The target is neutrophil gelatinase-associated lipocalin: MPLGLLWLGLALLGALHAQAQDSTSDLIPAPPLSKVPLQQNFQDNQFQGKWYVVGLAGNAILREDKDPQKMYATIYELKEDKSYNVTSVLFRKKKCDYWIRTFVPGCQPGEFTLGNIKSYPGLTSYLVRVVSTNYNQHAMVFFKKVSQNREYFKITLYGRTKELTSELKENFIRFSKSLGLPENHIVFPVPIDQCIDG

The starting binder is a nanobody, numbered sequentially along its chain: QVQLAESGGGLVQAGGSLRLSCAASGRTPYILKMGWFRQAPGKERDFVAGISLLFRKIYYADSVKGRFTITRDNYKNTLYLQMDSLKPEDTAVYYCKGPYGPPNRRTAEDVWGQGTLVTVSS

The two are predicted to dock like this:
Amino acid sequence: MPLGLLWLGLALLGALHAQAQDSTSDLIPAPPLSKVPLQQNFQDNQFQGKWYVVGLAGNAILREDKDPQKMYATIYELKEDKSYNVTSVLFRKKKCDYWIRTFVPGCQPGEFTLGNIKSYPGLTSYLVRVVSTNYNQHAMVFFKKVSQNREYFKITLYGRTKELTSELKENFIRFSKSLGLPENHIVFPVPIDQCIDG
Amino acid sequence: QVQLAESGGGLVQAGGSLRLSCAASGRTPYILKMGWFRQAPGKERDFVAGISLLFRKIYYADSVKGRFTITRDNYKNTLYLQMDSLKPEDTAVYYCKGPYGPPNRRTAEDVWGQGTLVTVSS
């Protein structure tokens, strides 16, 4: 059951991945947005480029010891209209899968919505908030969406490299727990070399 | 739908130069990477050079490093391959390749051009 894959951009795939019966009935509620900080003075030009997903947490994320989550990368490209082309690249089934979407600036700098949301079946709401970043090493980004009338949220820990300090990872864990997520909803994808380096 | 058209092939003497072009037409809102491949008679299709726009990297096969240069014109959506110091073993049909995808696609499809013949005489 690929609920973790739903956030990696696969939520909009066909019915082959719709078999997630138990996870659909007991979702941890999304936090109030008042608990989600916003990066002050967000610099959209500096946020561009490749980010490795070093940490991943969310109400649809579950740690699986038998099939650990592989690291993927997300590339942000700023367009002239100040929206981002956002591309995630994953190594899946021995191939590179590319997931492409547009993040349109929201109500304040560092917040975004999903462009052309009507093209995503069952998706009625999508919010992105950059929680914190120093642009050249790490970032934390909060996501919330409503899909098939169910509210999902996740936090990504981004790194410019595949490894981050224990301090940064512990801070990510503390933040994720402050939003109501237990330890088994917090994962650190395993670094790989396929697809995500170019 | 994206369509790729190669041009610029021909007959050239060893040591000479050619520039190949690959024009993309049709709906091309998103270009992830583009590249050149070649197929010599009786052989498999081999990688020559590529640009990953997503990762902003350029790649060359060892056999062409220092002699071939790949570039892209963003305005014309055209990929170029400058081939200098050509050798008879560079004789092949050269193909342009690019994965293109519409927004929100899980896997982009590979698109190939029709090919352009390069013959290098000794």

Nothing here was tested at the bench, and all structures and effects on binding are a model's predictions.

What happens with Y30K+R106D, in the binder's CDR1 and CDR3 loops? The pair plainly underperforms the starting design in silico, and no reliable pose emerges. Binder Y30 had rested against target N85 and I100, while R106 lay on target W99 and shared a backbone hydrogen bond with Y98. Aspartate might seem a better neighbor than arginine for the target's positive R92, but any such benefit fails to show, and neither swap can be blamed alone.

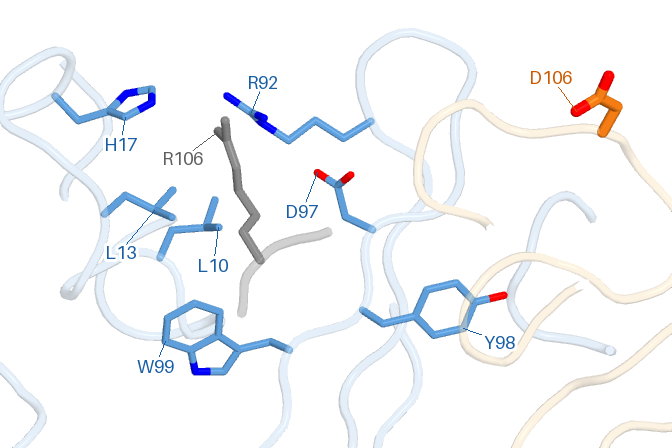
R106D laid onto the earlier pose near target R92, D97, Y98 and W99, with the old side chain gray, the new one orange and target residues blue. Dashes in these pictures mark polar contacts in a single prediction; the discussion ignores those that don't recur across predictions.

How does S52N+P99D fare? It is predicted to stabilize the complex, a clear gain that makes it the incumbent. Neither binder residue had a steady contact before. Now N52 in CDR2 just grazes target G198, and D99 in CDR3 still has no partner, so the contacts do little to explain the improvement.

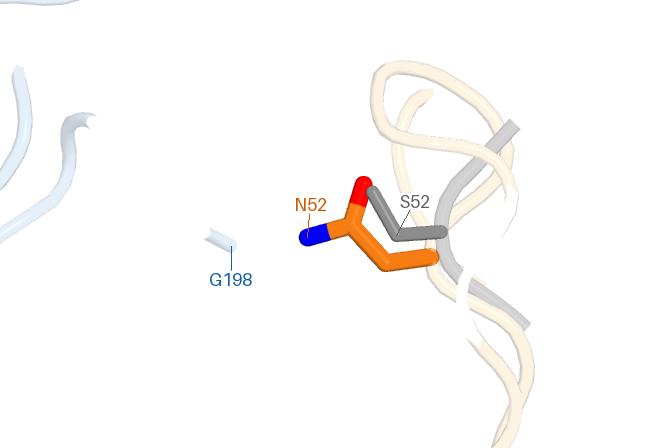
S52N beside target G198.

What comes of L54I+F55I in CDR2? This step underperforms the incumbent by a wide margin in silico, with no trustworthy placement of the binder. Binder L54 had nestled against target I75, T87 and Y98, and F55 against K50, I75, V89 and the chain's end, I196 to G198. Both replacements are hydrophobic but branch close to the backbone, which suggests that shape matters at one or both sites.

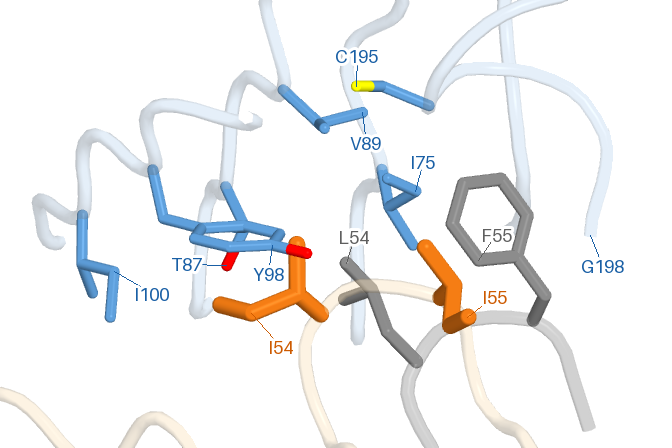
L54I+F55I near target I75, T87, V89, Y98 and G198.

And Y30R+L32F+F55I+P103R, spread over all three binding loops? These are predicted to destabilize the complex severely, leaving its geometry uncertain. In the incumbent, binder Y30 hydrogen-bonds to target E77 and touches N85 and I100, L32 meets Y98, and P103 brushes I100. Losing the broadly packed F55 ring, as in the previous step, is a plausible cause, though the other swaps may contribute.

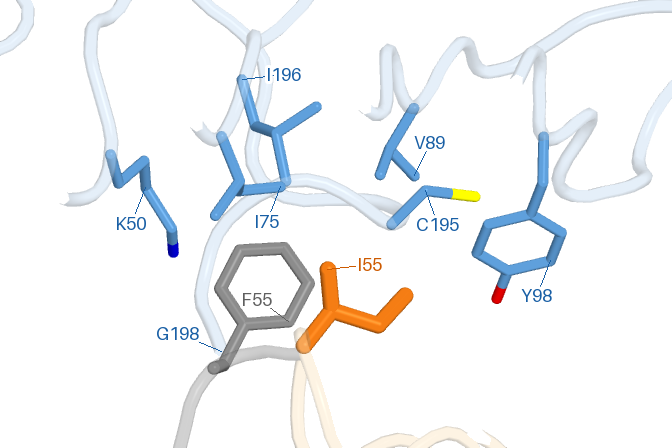
F55I among target K50, I75, V89, I196 and G198.

What does G101L do in CDR3? It far outperforms the incumbent in silico and takes its place. The binder's glycine only skimmed target I100, whereas leucine packs against both Y98 and I100. Covering these strand residues with a hydrophobic side chain probably accounts for much of the gain. The pose also shifts: binder R106 recovers its backbone hydrogen bond with target Y98, and binder Y30 leaves target N85.

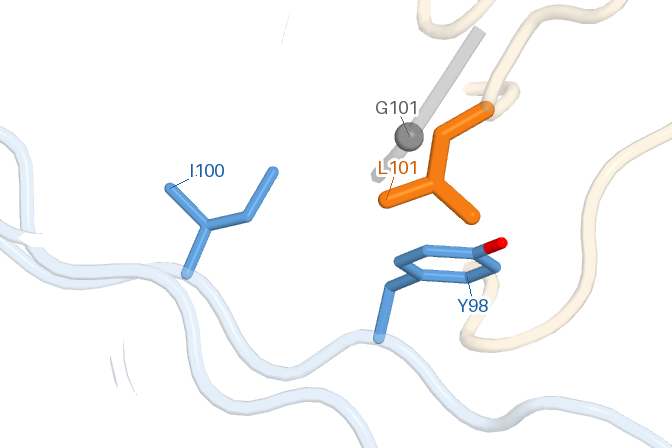
G101L with target Y98 and I100.

Where does F55K lead? On its own, it is predicted to destabilize the complex greatly, and the model no longer settles on a pose. The binder's phenylalanine had fitted among target I75, V89 and I196. Lysine replaces that flat, nonpolar ring with a flexible chain and may bring its charge near target K50. Both lost packing and repulsion are likely costs.

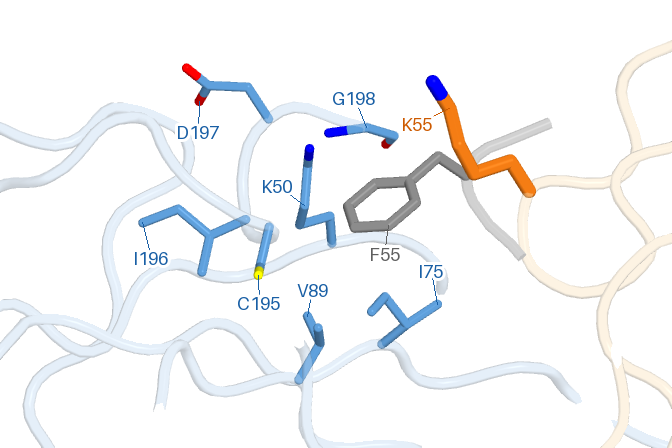
F55K near target K50, I75, V89 and I196 to G198.

What is the effect of F55N+R56K+R105N+R106F? The variant falls far behind, underperforming in silico with no dependable pose. Besides removing the F55 ring, it alters binder R56, which formed a salt bridge with target E77, R105, which grazed Y98, and R106, which lay along Y98 and W99. A small polar residue at 55 could be reason enough, so little can be concluded about the arginines.

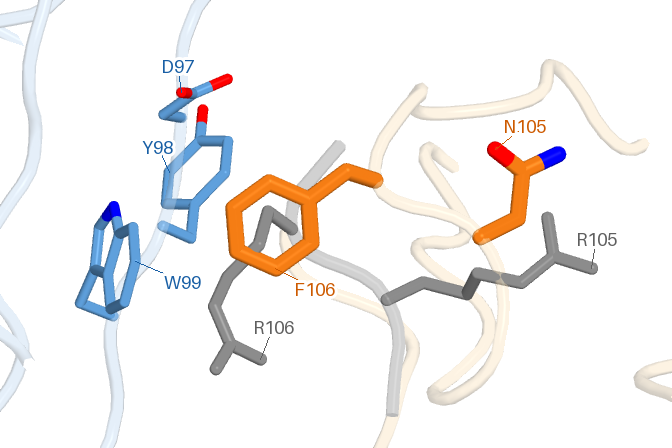
R105N+R106F laid onto the earlier pose beside target D97, Y98 and W99.

How about Y30R+R56N+L101I+N104R? Together they are predicted to destabilize the complex, plainly, though it keeps a defined pose. Binder R30 still reaches target I100, and position 104 has no steady partner before or after. However, N56 gives up the salt bridge to target E77, I101 holds Y98 but loses I100, and binder F55 slips off target V89. The decline may reflect several of these losses.

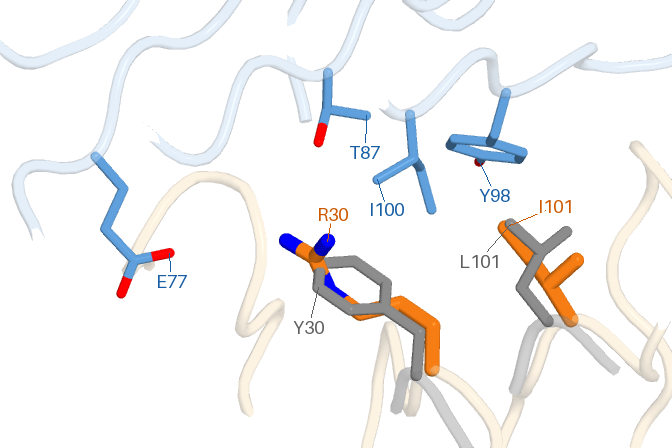
Y30R+L101I near target E77, T87, Y98 and I100.

What does P103L bring to CDR3? It performs about level with the incumbent in silico and is not carried forward. Neither proline nor leucine at this binder position makes steady contact with the target. Added hydrophobic bulk seems to offer nothing without a surface to cover.

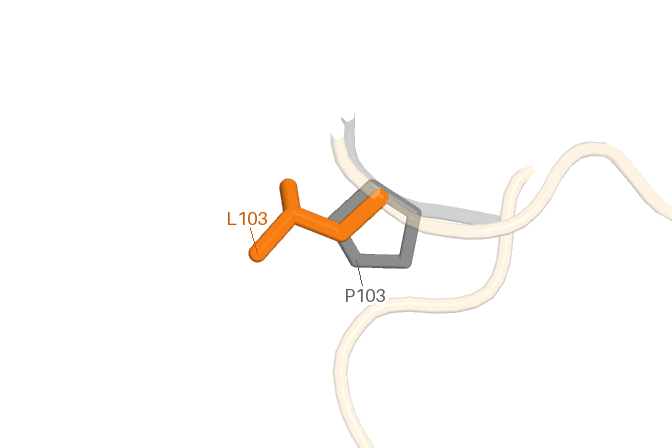
P103L, with no target residue close enough to be drawn.

How does the binder respond to L32Y+L54V+R56W+R106S? A large destabilization of the complex is predicted, with no credible pose. Every swap alters a contact residue: binder L32 and L54 both touched target Y98, R56 paired with E77, and R106 lay on W99. Valine shortens the reach at 54, tryptophan removes the charge at 56 and serine offers little packing at 106, but their effects cannot be separated.

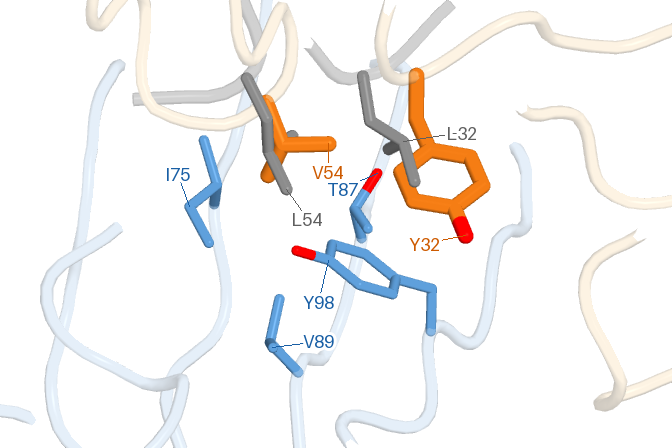
L32Y+L54V near target I75, T87, V89 and Y98.

What about R56Y alone, in CDR2? It clearly underperforms in silico. The binder's tyrosine still reaches target E77, but through a hydrogen bond where arginine made a salt bridge. The acidic side chain appears to prefer a positively charged partner to a neutral donor.

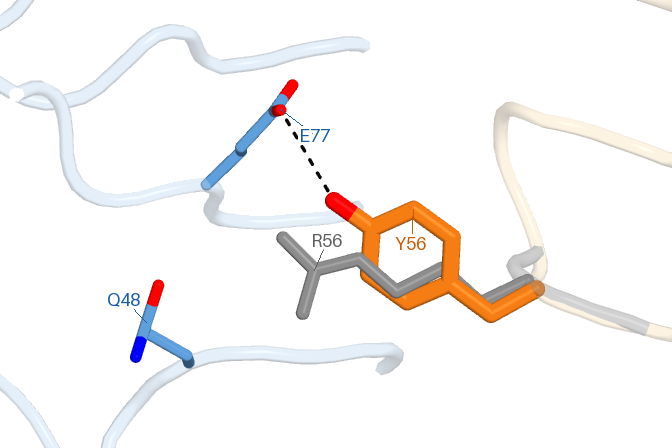
R56Y beside target Q48 and E77.

What follows from L32P+L101Q+R105K+R106L? The set is predicted to destabilize the complex heavily, and the binder's position becomes unreliable. All the replaced binder residues touched target Y98, R105 only lightly. Glutamine puts a polar group where L101 also covered target I100, and proline may distort CDR1. Either could be costly, as could changing R106, but none is tested separately here.

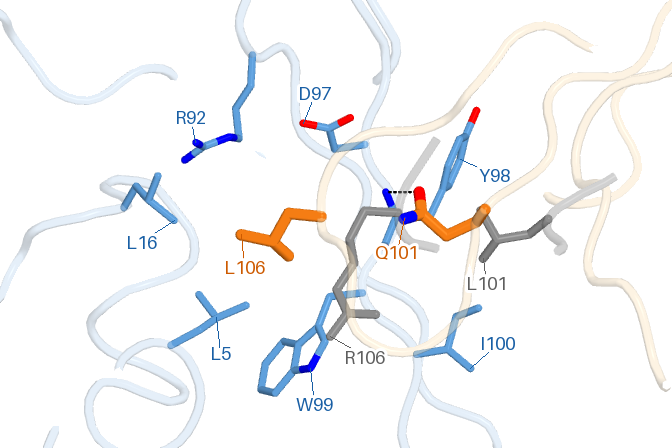
L101Q+R106L near target R92, D97, Y98, W99 and I100.

How does L32I+L54M+R56Y+L101T compare? It underperforms badly in silico and yields no firm pose. R56Y has already shown a penalty alone, though it kept a pose. The rest replace the binder leucines that cover target Y98 and its neighbors I75, T87 and I100. The deeper drop suggests that at least one of those leucines is hard to substitute, even with a broadly similar side chain.

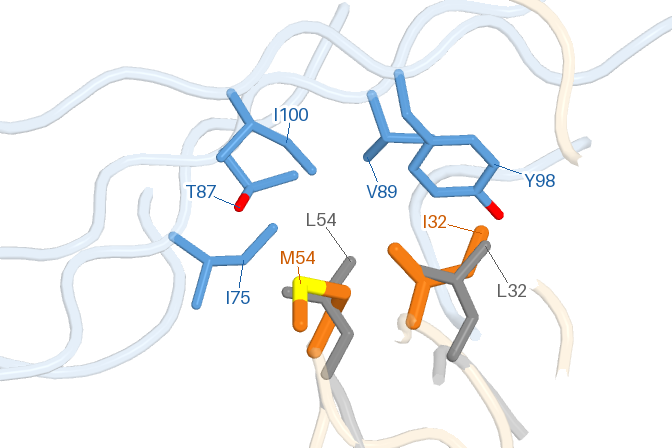
L32I+L54M near target I75, T87, V89, Y98 and I100.

What results from P29S+L32F+R105S+E109D? The prediction is a plain destabilization of the complex, despite little change in contacts. Binder F32 meets target Y98 as leucine did, S105 grazes it as arginine did, and positions 29 and 109 remain without steady partners. Binder Y30 does lose its hold on target I100, perhaps because the changes on either side of it rearrange CDR1.

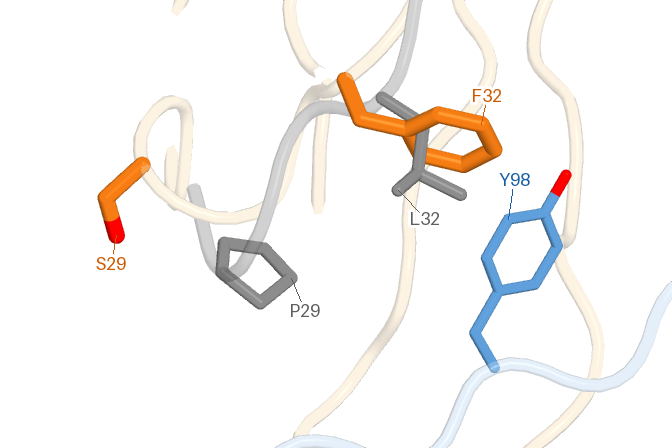
P29S+L32F with target Y98.

What happens with T28G+P29F+T107Y+E109D? This combination clearly outperforms the incumbent in silico and replaces it. Binder T107 touched only target K95, while the larger tyrosine stretches along K95, C96 and D97. Next door, binder R106 gains hydrogen bonds to the backbone of target L8 and G9 and leans on L10. Positions 28, 29 and 109 have no steady contact before or after. Y107 is thus the likeliest contributor, although the gain belongs to the whole set.

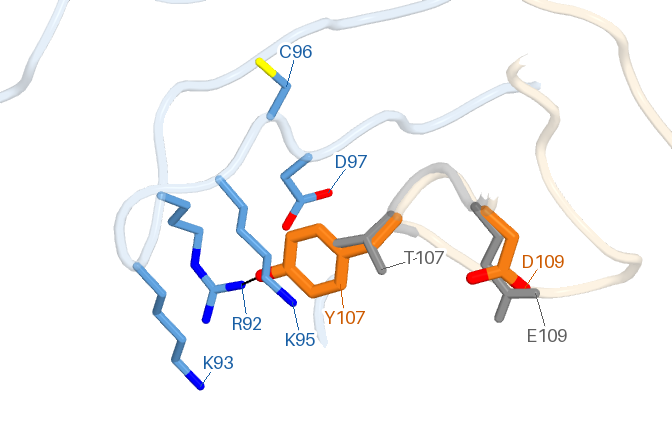
T107Y+E109D near target R92, K93, K95, C96 and D97.

What does L32F do by itself in CDR1? It is predicted to destabilize the complex noticeably. The ring keeps leucine's contact with target Y98 but adds no new partner. Meanwhile, binder R106 loses target L8, G9 and L10 and sits near the like-charged R92. The extra bulk may nudge the binder enough to disturb CDR3, so a swap can cost contacts well away from its own site.

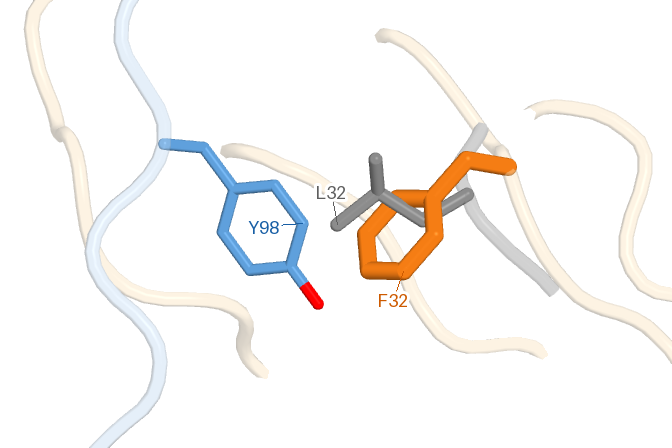
L32F against target Y98.

And L32F+F55Y+R56S+R105N? The variant underperforms sharply in silico, with no convincing pose. It combines the unfavorable L32F with changes to binder R56 and R105, which in this incumbent only brush target E77 and Y98, respectively. Tyrosine at 55 keeps a ring but adds a hydroxyl that may fit poorly near target I75, V89 and I196. Its share of the loss is unknown.

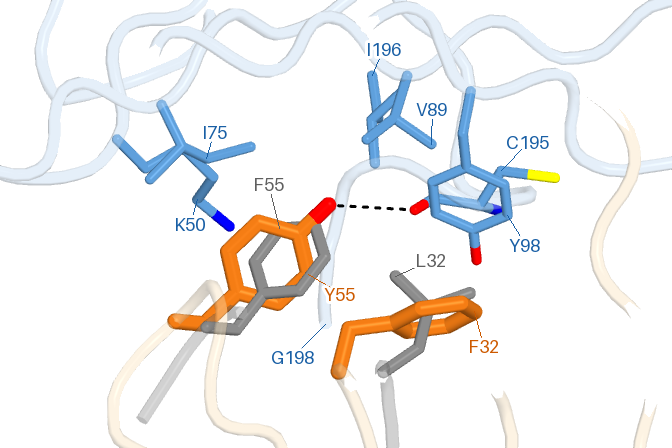
L32F+F55Y near target K50, I75, V89, Y98 and I196.

What is the outcome of R56I? A distinct destabilization of the complex is predicted. The binder's arginine made only marginal contact with target E77, and isoleucine has no steady contact at all. As with R56Y, removing the positive charge is unfavorable, which suggests that attraction to E77 helps even without a close salt bridge.

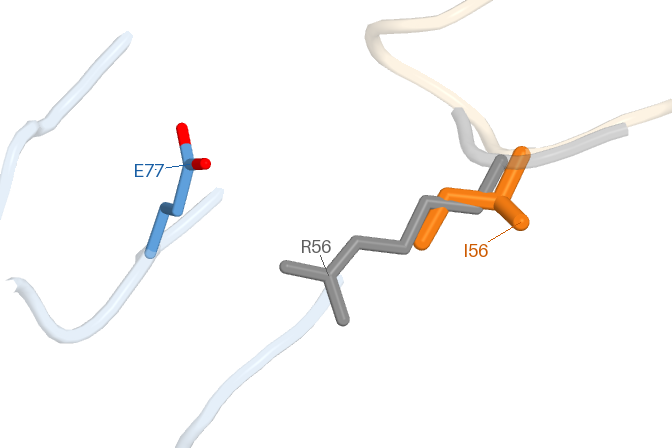
R56I near target E77.

Which design comes out best overall? It carries T28G+P29F+S52N+P99D+G101L+T107Y+E109D, far outperforms the starting nanobody in silico and has a confidently modelled interface.

Its sequence is: QVQLAESGGGLVQAGGSLRLSCAASGRGFYILKMGWFRQAPGKERDFVAGINLLFRKIYYADSVKGRFTITRDNYKNTLYLQMDSLKPEDTAVYYCKGDYLPPNRRYADDVWGQGTLVTVSS

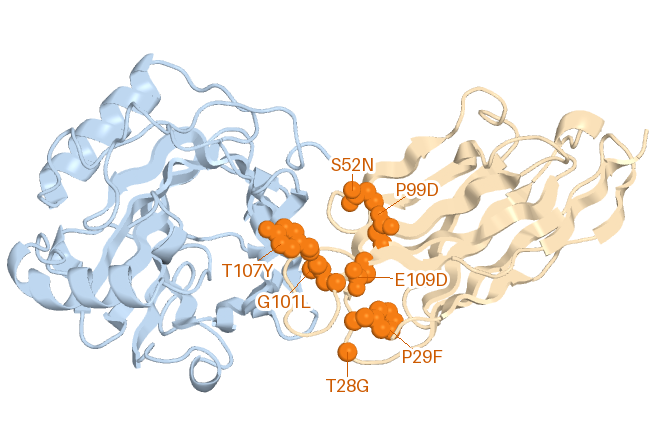
The whole final complex, with the target pale blue, the binder pale orange and side chains that differ from the start as orange spheres.

So what does this target want from a binder? The predictions favor hydrophobic cover over its strands, centered on target Y98. Binder L32, L54 and L101 all meet that residue, with L54 extending to I75 and T87, and L101 joining Y30 on I100. Leucine at 101 gives the clearest gain from a single swap. Phenylalanine is favored at 55, between target I75, V89 and the C-terminal residues, and every variant that replaced it lost a reliable pose.

Around this core, the predictions favor arginine at binder position 56 near target E77, while binder K57 hydrogen-bonds to the backbone of target D197. In CDR3, the best design has R106 making a backbone hydrogen bond with target Y98, packing on W99, forming a salt bridge with D97 and reaching L8 to L10. Beside it, the Y107 ring lies along target K95 to D97. Neither of these CDR3 positions was varied alone, so their side-chain preferences are less certain.

The predictions argue against lysine at 55, neutral replacements at 56, a bulkier ring at 32 and reshaping several core residues at once. They show no reward for added hydrophobicity at 103, where the target is out of reach.